# Designing a minibinder for a DAGKc domain-containing protein

Target, a DAGKc domain-containing protein: MRRVALIYNPASGQHSARRDAAVREIMAALEEAGVFAEAFETGAPGSAMALAERAVSLGFDTVLACGGDGTVHEAVQSLVGTDIALGVVPLGTANALAADLGLIAPPAKVAGMLLQAAPTRVAVGRIYFTDQSKNPASRYFVVAAGIGADALLMSRLDARLKRRLGYVLYLIEAIRIWATSSFPLFEAVLPANGNGGSRVVDVSQLLAVRVRSFGGALRRLAPGASLRNGSLSLLAFKTQSRLRYLMFLLAAVTGTHTFRREVELMETPSIECRARAGSREALFVEADGEVLGSLPVRLEVVPHSLTLLVPPGAQP

Starting binder: GMTKAERLLAAAQEKYPEELKQMSFEDRMEFIIEDVLDPDEALTKDEYDELADLLFAAYFREAAA

All structures and binding effects described here were computed, and none is an experimental finding.

## Helices 3 and 4 and the connecting loop

Round 1 tested Tyr48Trp. The binder's Tyr48, in helix 4, hydrogen-bonded to the target's Asn95 and lay against Ala99 and Ile104. With tryptophan introduced, predicted affinity fell, and the starting design remained the parent sequence. The variant could not be placed reliably, but tryptophan's extra bulk and lack of a hydroxyl were plausible causes.

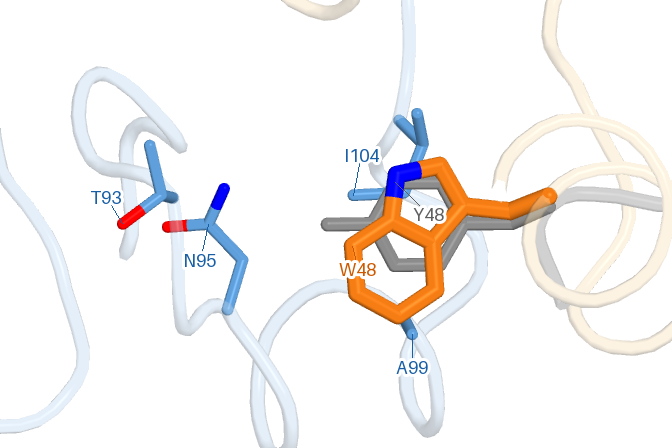
Tyr48Trp near the target's Asn95, Ala99 and Ile104, with the old side chain gray, the new one orange and target residues blue. The close-ups each come from a single predicted structure, whose polar contacts are dashed; the description keeps to bonds found in a majority of the models.

Round 2 combined Glu30Ile, Leu37Ala and Glu41Leu. In helix 3, Glu30 touched the target's Arg18 and formed a salt bridge with Arg19; in the loop, Leu37 rested on target Pro106, which Glu41 only grazed. The variant was predicted to be a much weaker binder and was dropped. Its position on the target was uncertain, though removing both a charge pair and hydrophobic surface could have been costly.

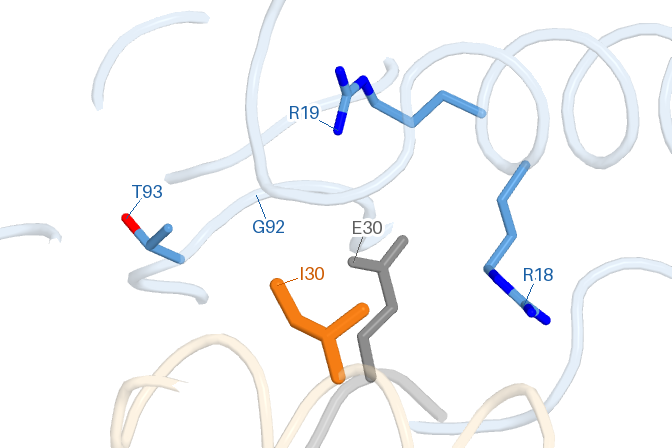
Glu30Ile beside the target's Arg18 and Arg19.

Round 3 paired Glu34Gln with Ala42Val. Glu34 formed a salt bridge with the target's Arg18, while Ala42 in the loop scarcely reached Gly102, Ile104, Ala105 and Met113. Together, the substitutions were expected to hold the target far more tightly, and this became the parent sequence. Gln34 touched target Arg18 and Pro107, and Val42 settled against Ala105, Lys109 and Met113. Valine probably filled vacant space, though neither change was tested alone.

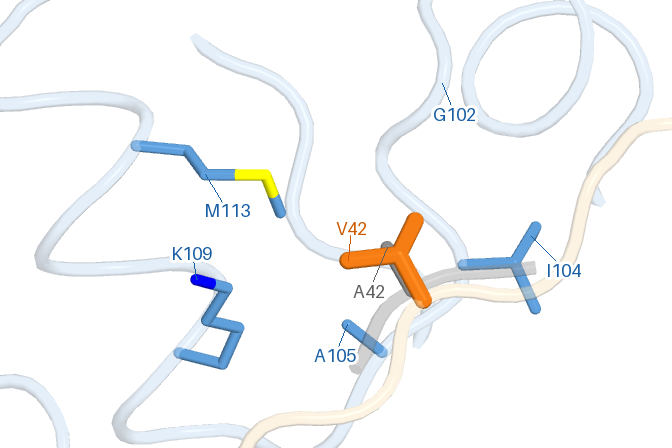
Ala42Val among the target's Ile104, Ala105, Lys109 and Met113.

Round 4 replaced that valine through Val42Pro. Predicted affinity was greatly diminished, so valine stayed. Of its three target partners, proline kept only Ala105. Its ring likely filled the site poorly and may have constrained the loop.

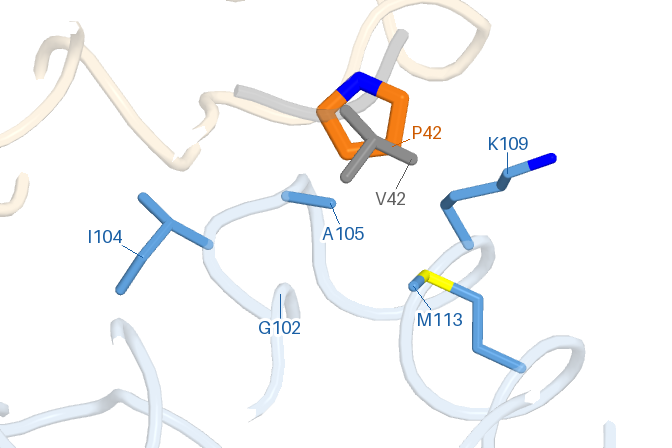
Val42Pro near the target's Ala105, Lys109 and Met113.

Round 5 introduced Glu26Arg, Asp27Glu and Phe56Ile. The original residues touched the target's Thr93, His15 and Tyr167, respectively. The complex was predicted to be much less tight, and the variant was discarded. No dependable arrangement emerged to show why, although arginine may have been unwelcome on this arginine-rich surface.

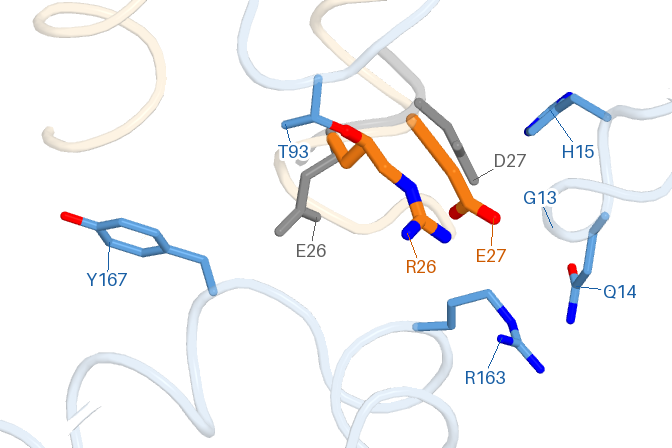
Glu26Arg and Asp27Glu near the target's His15, Thr93 and Arg163.

Round 6 tested Leu37Met, where the loop leucine lay against the target's Ala105 and Pro106. With methionine introduced, computed affinity rose, giving a new parent sequence. Met37 touched only Pro106, while the binder's Asp27 gained a hydrogen bond to the target's Gln14 backbone. The flexible side chain may have let the binder settle better, but local contacts did not explain the gain.

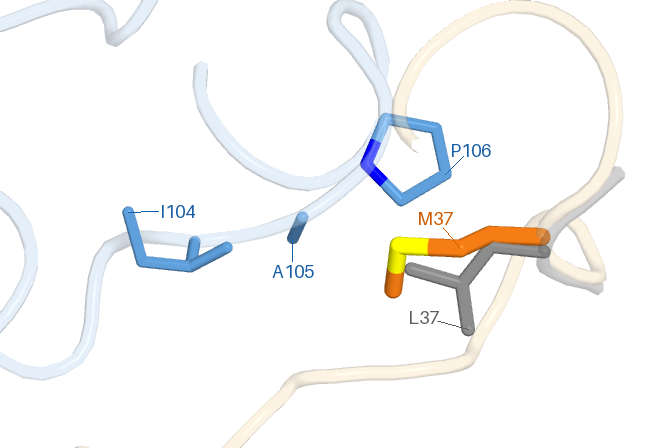
Leu37Met beside the target's Ala105 and Pro106.

## The surface around the target's Thr93 and Tyr167

Round 7 shortened the binder's Glu26, which touched the target's Thr93, through Glu26Asp. The variant was predicted to be neither stronger nor weaker, and the parent sequence stood. Aspartate still reached Thr93 and kept the negative charge, suggesting that length mattered little.

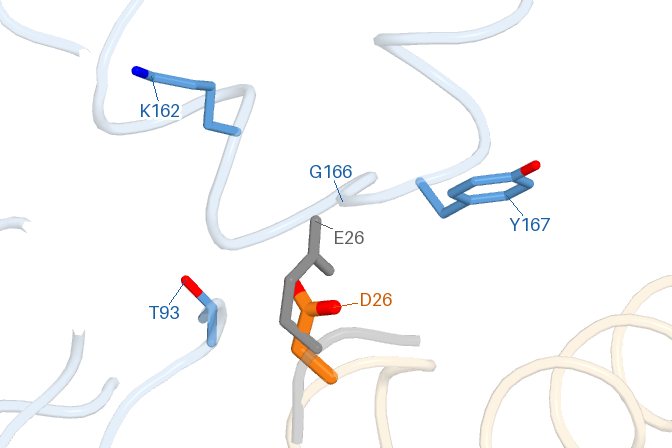
Glu26Asp near the target's Thr93 and Tyr167.

Round 8 combined Ser24Asp, Phe25Tyr and Phe60Leu. Ser24, just before helix 3, brushed the target's Gln14; Phe25 lay on Tyr167; and Phe60, in helix 4, skimmed Leu171. The target was expected to be held more tightly, and all three were carried forward. Asp24 and Tyr25 kept the same partners, and Leu60 grazed target Val168. The binder's Glu30 and Tyr59 gained contacts with target Leu91 and Val168, respectively, so the benefit may have come from a small overall repositioning.

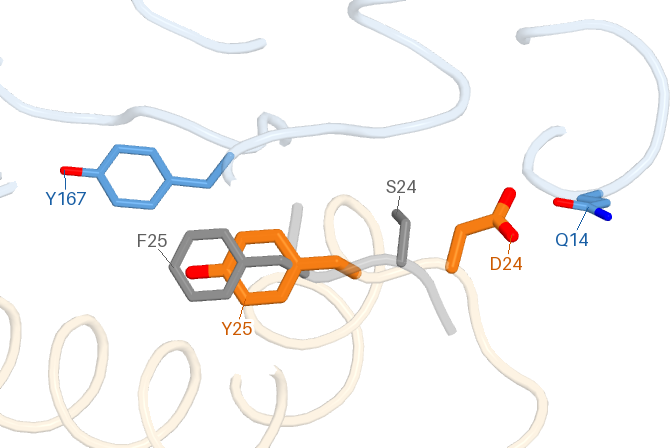
Ser24Asp and Phe25Tyr with the target's Gln14 and Tyr167.

Round 9 tried Leu60Met, replacing a leucine that only just reached the target's Val168. Predicted affinity was essentially retained, and leucine stayed. Methionine made contact with target Leu171 to no evident benefit, suggesting that this peripheral position accepted either hydrophobic side chain.

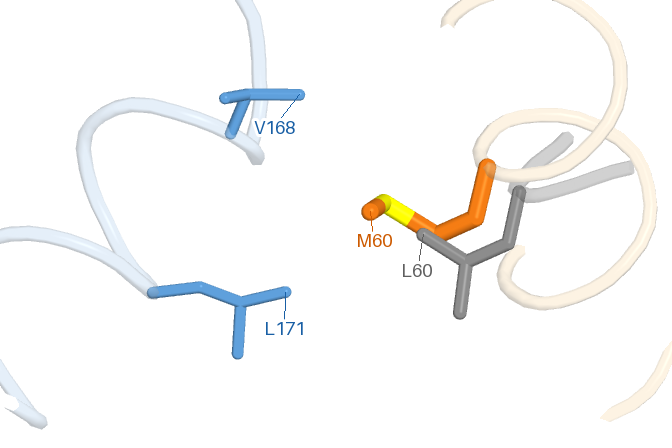
Leu60Met near the target's Val168 and Leu171.

## Helix 4 and the target's Asn95

Round 10 tested Tyr48Val. The tyrosine now hydrogen-bonded to both the side chain and backbone of the target's Asn95, besides touching Ala99 and Ile104. The modelled complex was less tight, and the substitution was rejected. Valine kept only Ile104, apparently being too short for Ala99 and having no hydroxyl to offer Asn95.

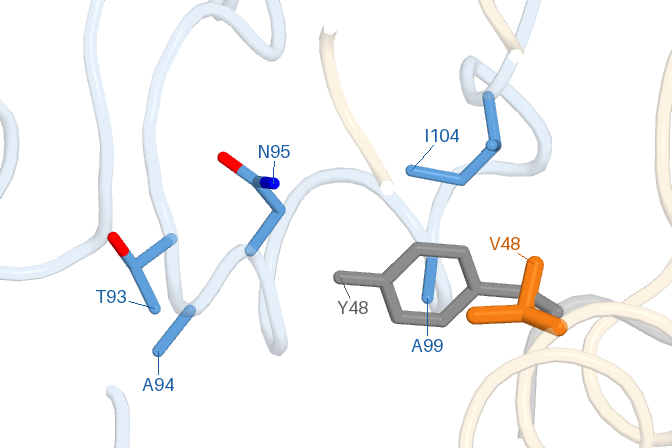
Tyr48Val near the target's Asn95, Ala99 and Ile104.

Round 11 combined Glu26Gln, Lys45Leu and Tyr48Trp. Glu26 had a backbone hydrogen bond to the target's Thr93, and Tyr48 engaged Asn95. Lys45, in helix 4, formed a salt bridge with target Asp100 and a hydrogen bond to the Ser213 backbone. With these substitutions, predicted affinity fell, so the parent sequence was kept. Gln26 reached target Tyr167, Leu45 reached Arg219, and Trp48 still covered Ala99 and Ile104. However, all the original polar bonds at these positions vanished, which probably outweighed the new contacts.

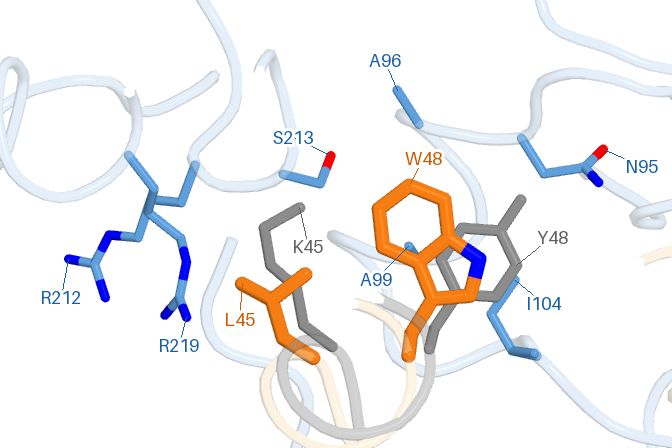
Lys45Leu and Tyr48Trp among the target's Asn95, Ala99, Ile104 and Ser213.

Round 12 tested Asp53Ser at a helix 4 position with no lasting target contact. The variant was computed to bind about as well as the parent sequence and was not adopted. Serine also lacked a steady partner, consistent with a position outside the interface.

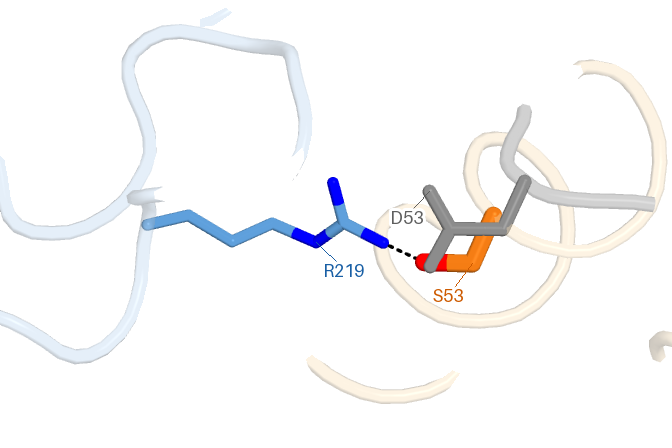
Asp53Ser with the target's Arg219.

## Helix 3 and its neighbours, from the target's His15 to Pro107

Round 13 introduced Glu30Asn, Glu41Leu and Asp53Leu. Glu30 paired with the target's Arg19 and touched Leu91, Glu41 skimmed the loop around Ala105, and Asp53 had no regular partner. The target was expected to be held more weakly, and the set was dropped. Asn30 hydrogen-bonded to the target's Leu91 backbone, while both leucines remained largely unengaged. Losing the Glu30 salt bridge may have hurt, although the binder's Glu26 took over Arg19. The binder's Tyr48 also lost its bond to the Asn95 backbone.

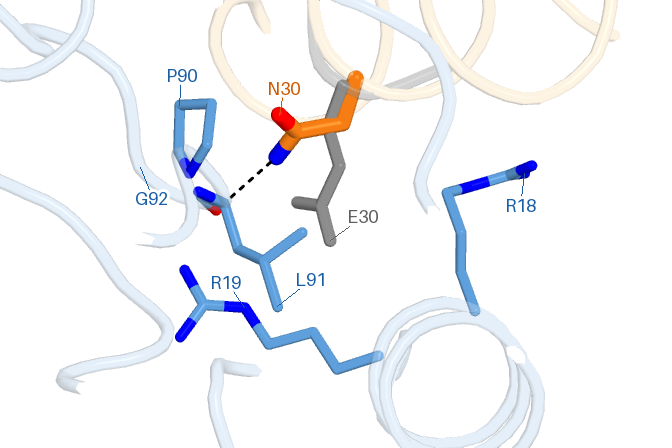
Glu30Asn near the target's Arg19 and Leu91.

Round 14 combined Asp27Ala, Phe31Tyr and Gln34Asp. Asp27 hydrogen-bonded to the target's His15, Phe31 lay along Arg18, and Gln34 touched Arg18 and Pro107. Predicted affinity was sharply diminished, leaving the parent sequence in place. Tyr31 kept Arg18, but Ala27 lost the His15 bond and Asp34 retained only Pro107. Both shorter side chains may have contributed, and an opposite charge near Arg18 was evidently not enough.

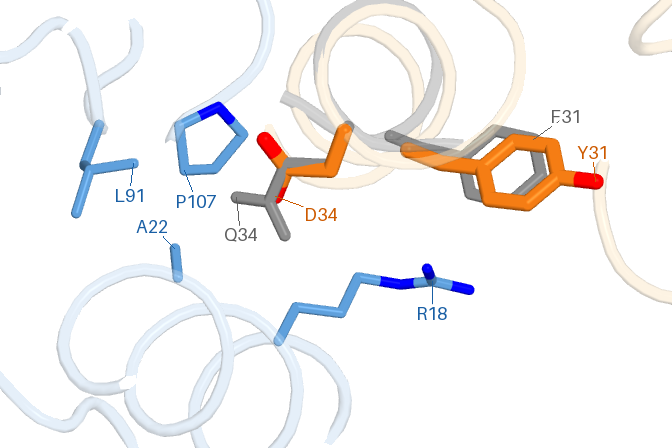
Gln34Asp and Phe31Tyr near the target's Arg18 and Pro107.

Round 15 paired Ile33Phe with Tyr48Phe. Ile33, in helix 3, rested on the target's Ile104 and Ala105, while Tyr48 bonded to Asn95. The complex was predicted to be far less tight, and neither was kept. Phe33 touched only Ile104, and Phe48 preserved the nonpolar contacts without the hydrogen bonds. This again pointed to the tyrosine hydroxyl, though a poorly fitting ring at position 33 could have shared the blame.

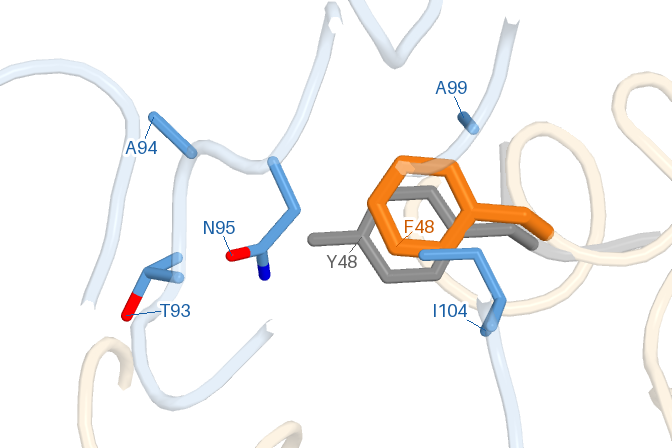
Tyr48Phe near the target's Asn95, Ala99 and Ile104.

Round 16 tested Ile33Gly with Val42Ala. Between them, the original residues covered the target's Ile104, Ala105, Lys109 and Met113. With both introduced, computed affinity fell steeply, and the pair was rejected. The small replacements hardly reached the target, and the binder's Gln34 lost its contacts too. The patch was probably left underfilled, and glycine may have destabilized helix 3.

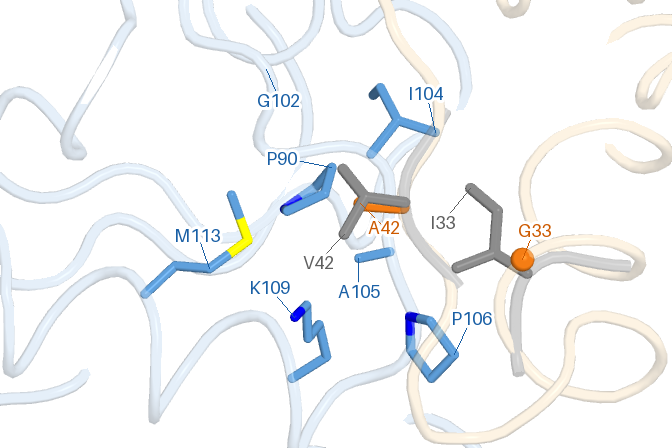
Val42Ala and Ile33Gly near the target's Ile104, Ala105 and Met113.

Round 17 paired Glu26Met with Asp27Gly, replacing residues that hydrogen-bonded to the target's Thr93 and His15, respectively. The variant was predicted to be a much weaker binder and was set aside. Met26 touched Thr93 without the backbone bond, and Gly27 had no consistent contact. Losing those bonds and two negative charges, along with placing glycine in a helix, offered a likely explanation.

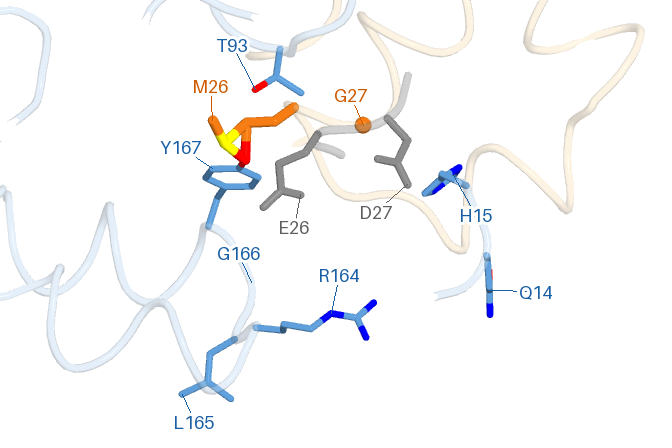
Glu26Met and Asp27Gly near the target's His15 and Thr93.

## The whole interface

The best design came from round 8 and carried Ser24Asp, Phe25Tyr, Glu34Gln, Leu37Met, Ala42Val and Phe60Leu. It was predicted to bind far more tightly than the starting design, with a confidently modelled interface.

Final binder: GMTKAERLLAAAQEKYPEELKQMDYEDRMEFIIQDVMDPDEVLTKDEYDELADLLFAAYLREAAA

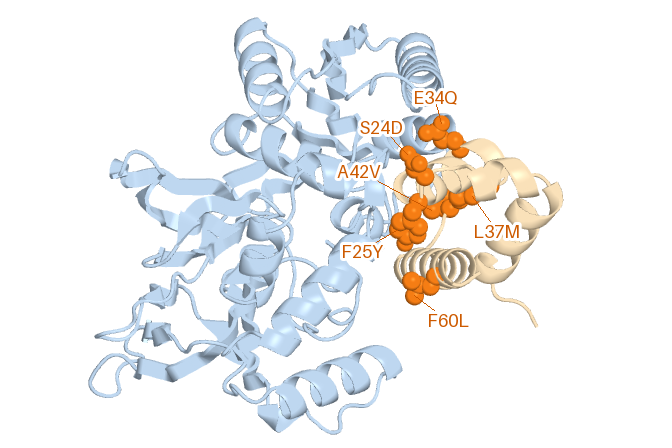
The final complex, with the target pale blue, the binder pale orange and side chains that differ from the start as orange spheres.

The predictions favored well-fitted hydrophobic side chains over the target's loop from Ile104 to Pro106: the binder's Ile33, Met37 and Val42, with Leu43 making a backbone hydrogen bond to target Ile104. In helix 4, they favored Tyr48, whose ring and hydroxyl suited the target's Ala99, Ile104 and Asn95, and Lys45 opposite target Asp100.

Along helix 3, the preferred designs offered acids to the target: Glu26 or Asp26 near Thr93, Asp27 for His15, Glu30 for Arg19 and Asp35 for Arg18, alongside neutral Gln34. The binder's aromatic Tyr25, Phe56 and Tyr59 covered the target's Tyr167, Val168 and Leu171, while positions 53 and 60 allowed some variation.

The predictions disfavored replacing Tyr48 or putting proline at position 42. On the weaker evidence of combined substitutions, they also argued against shrinking Val42, placing glycine or phenylalanine at position 33, and stripping the charges from positions 26, 27, 30 and 45.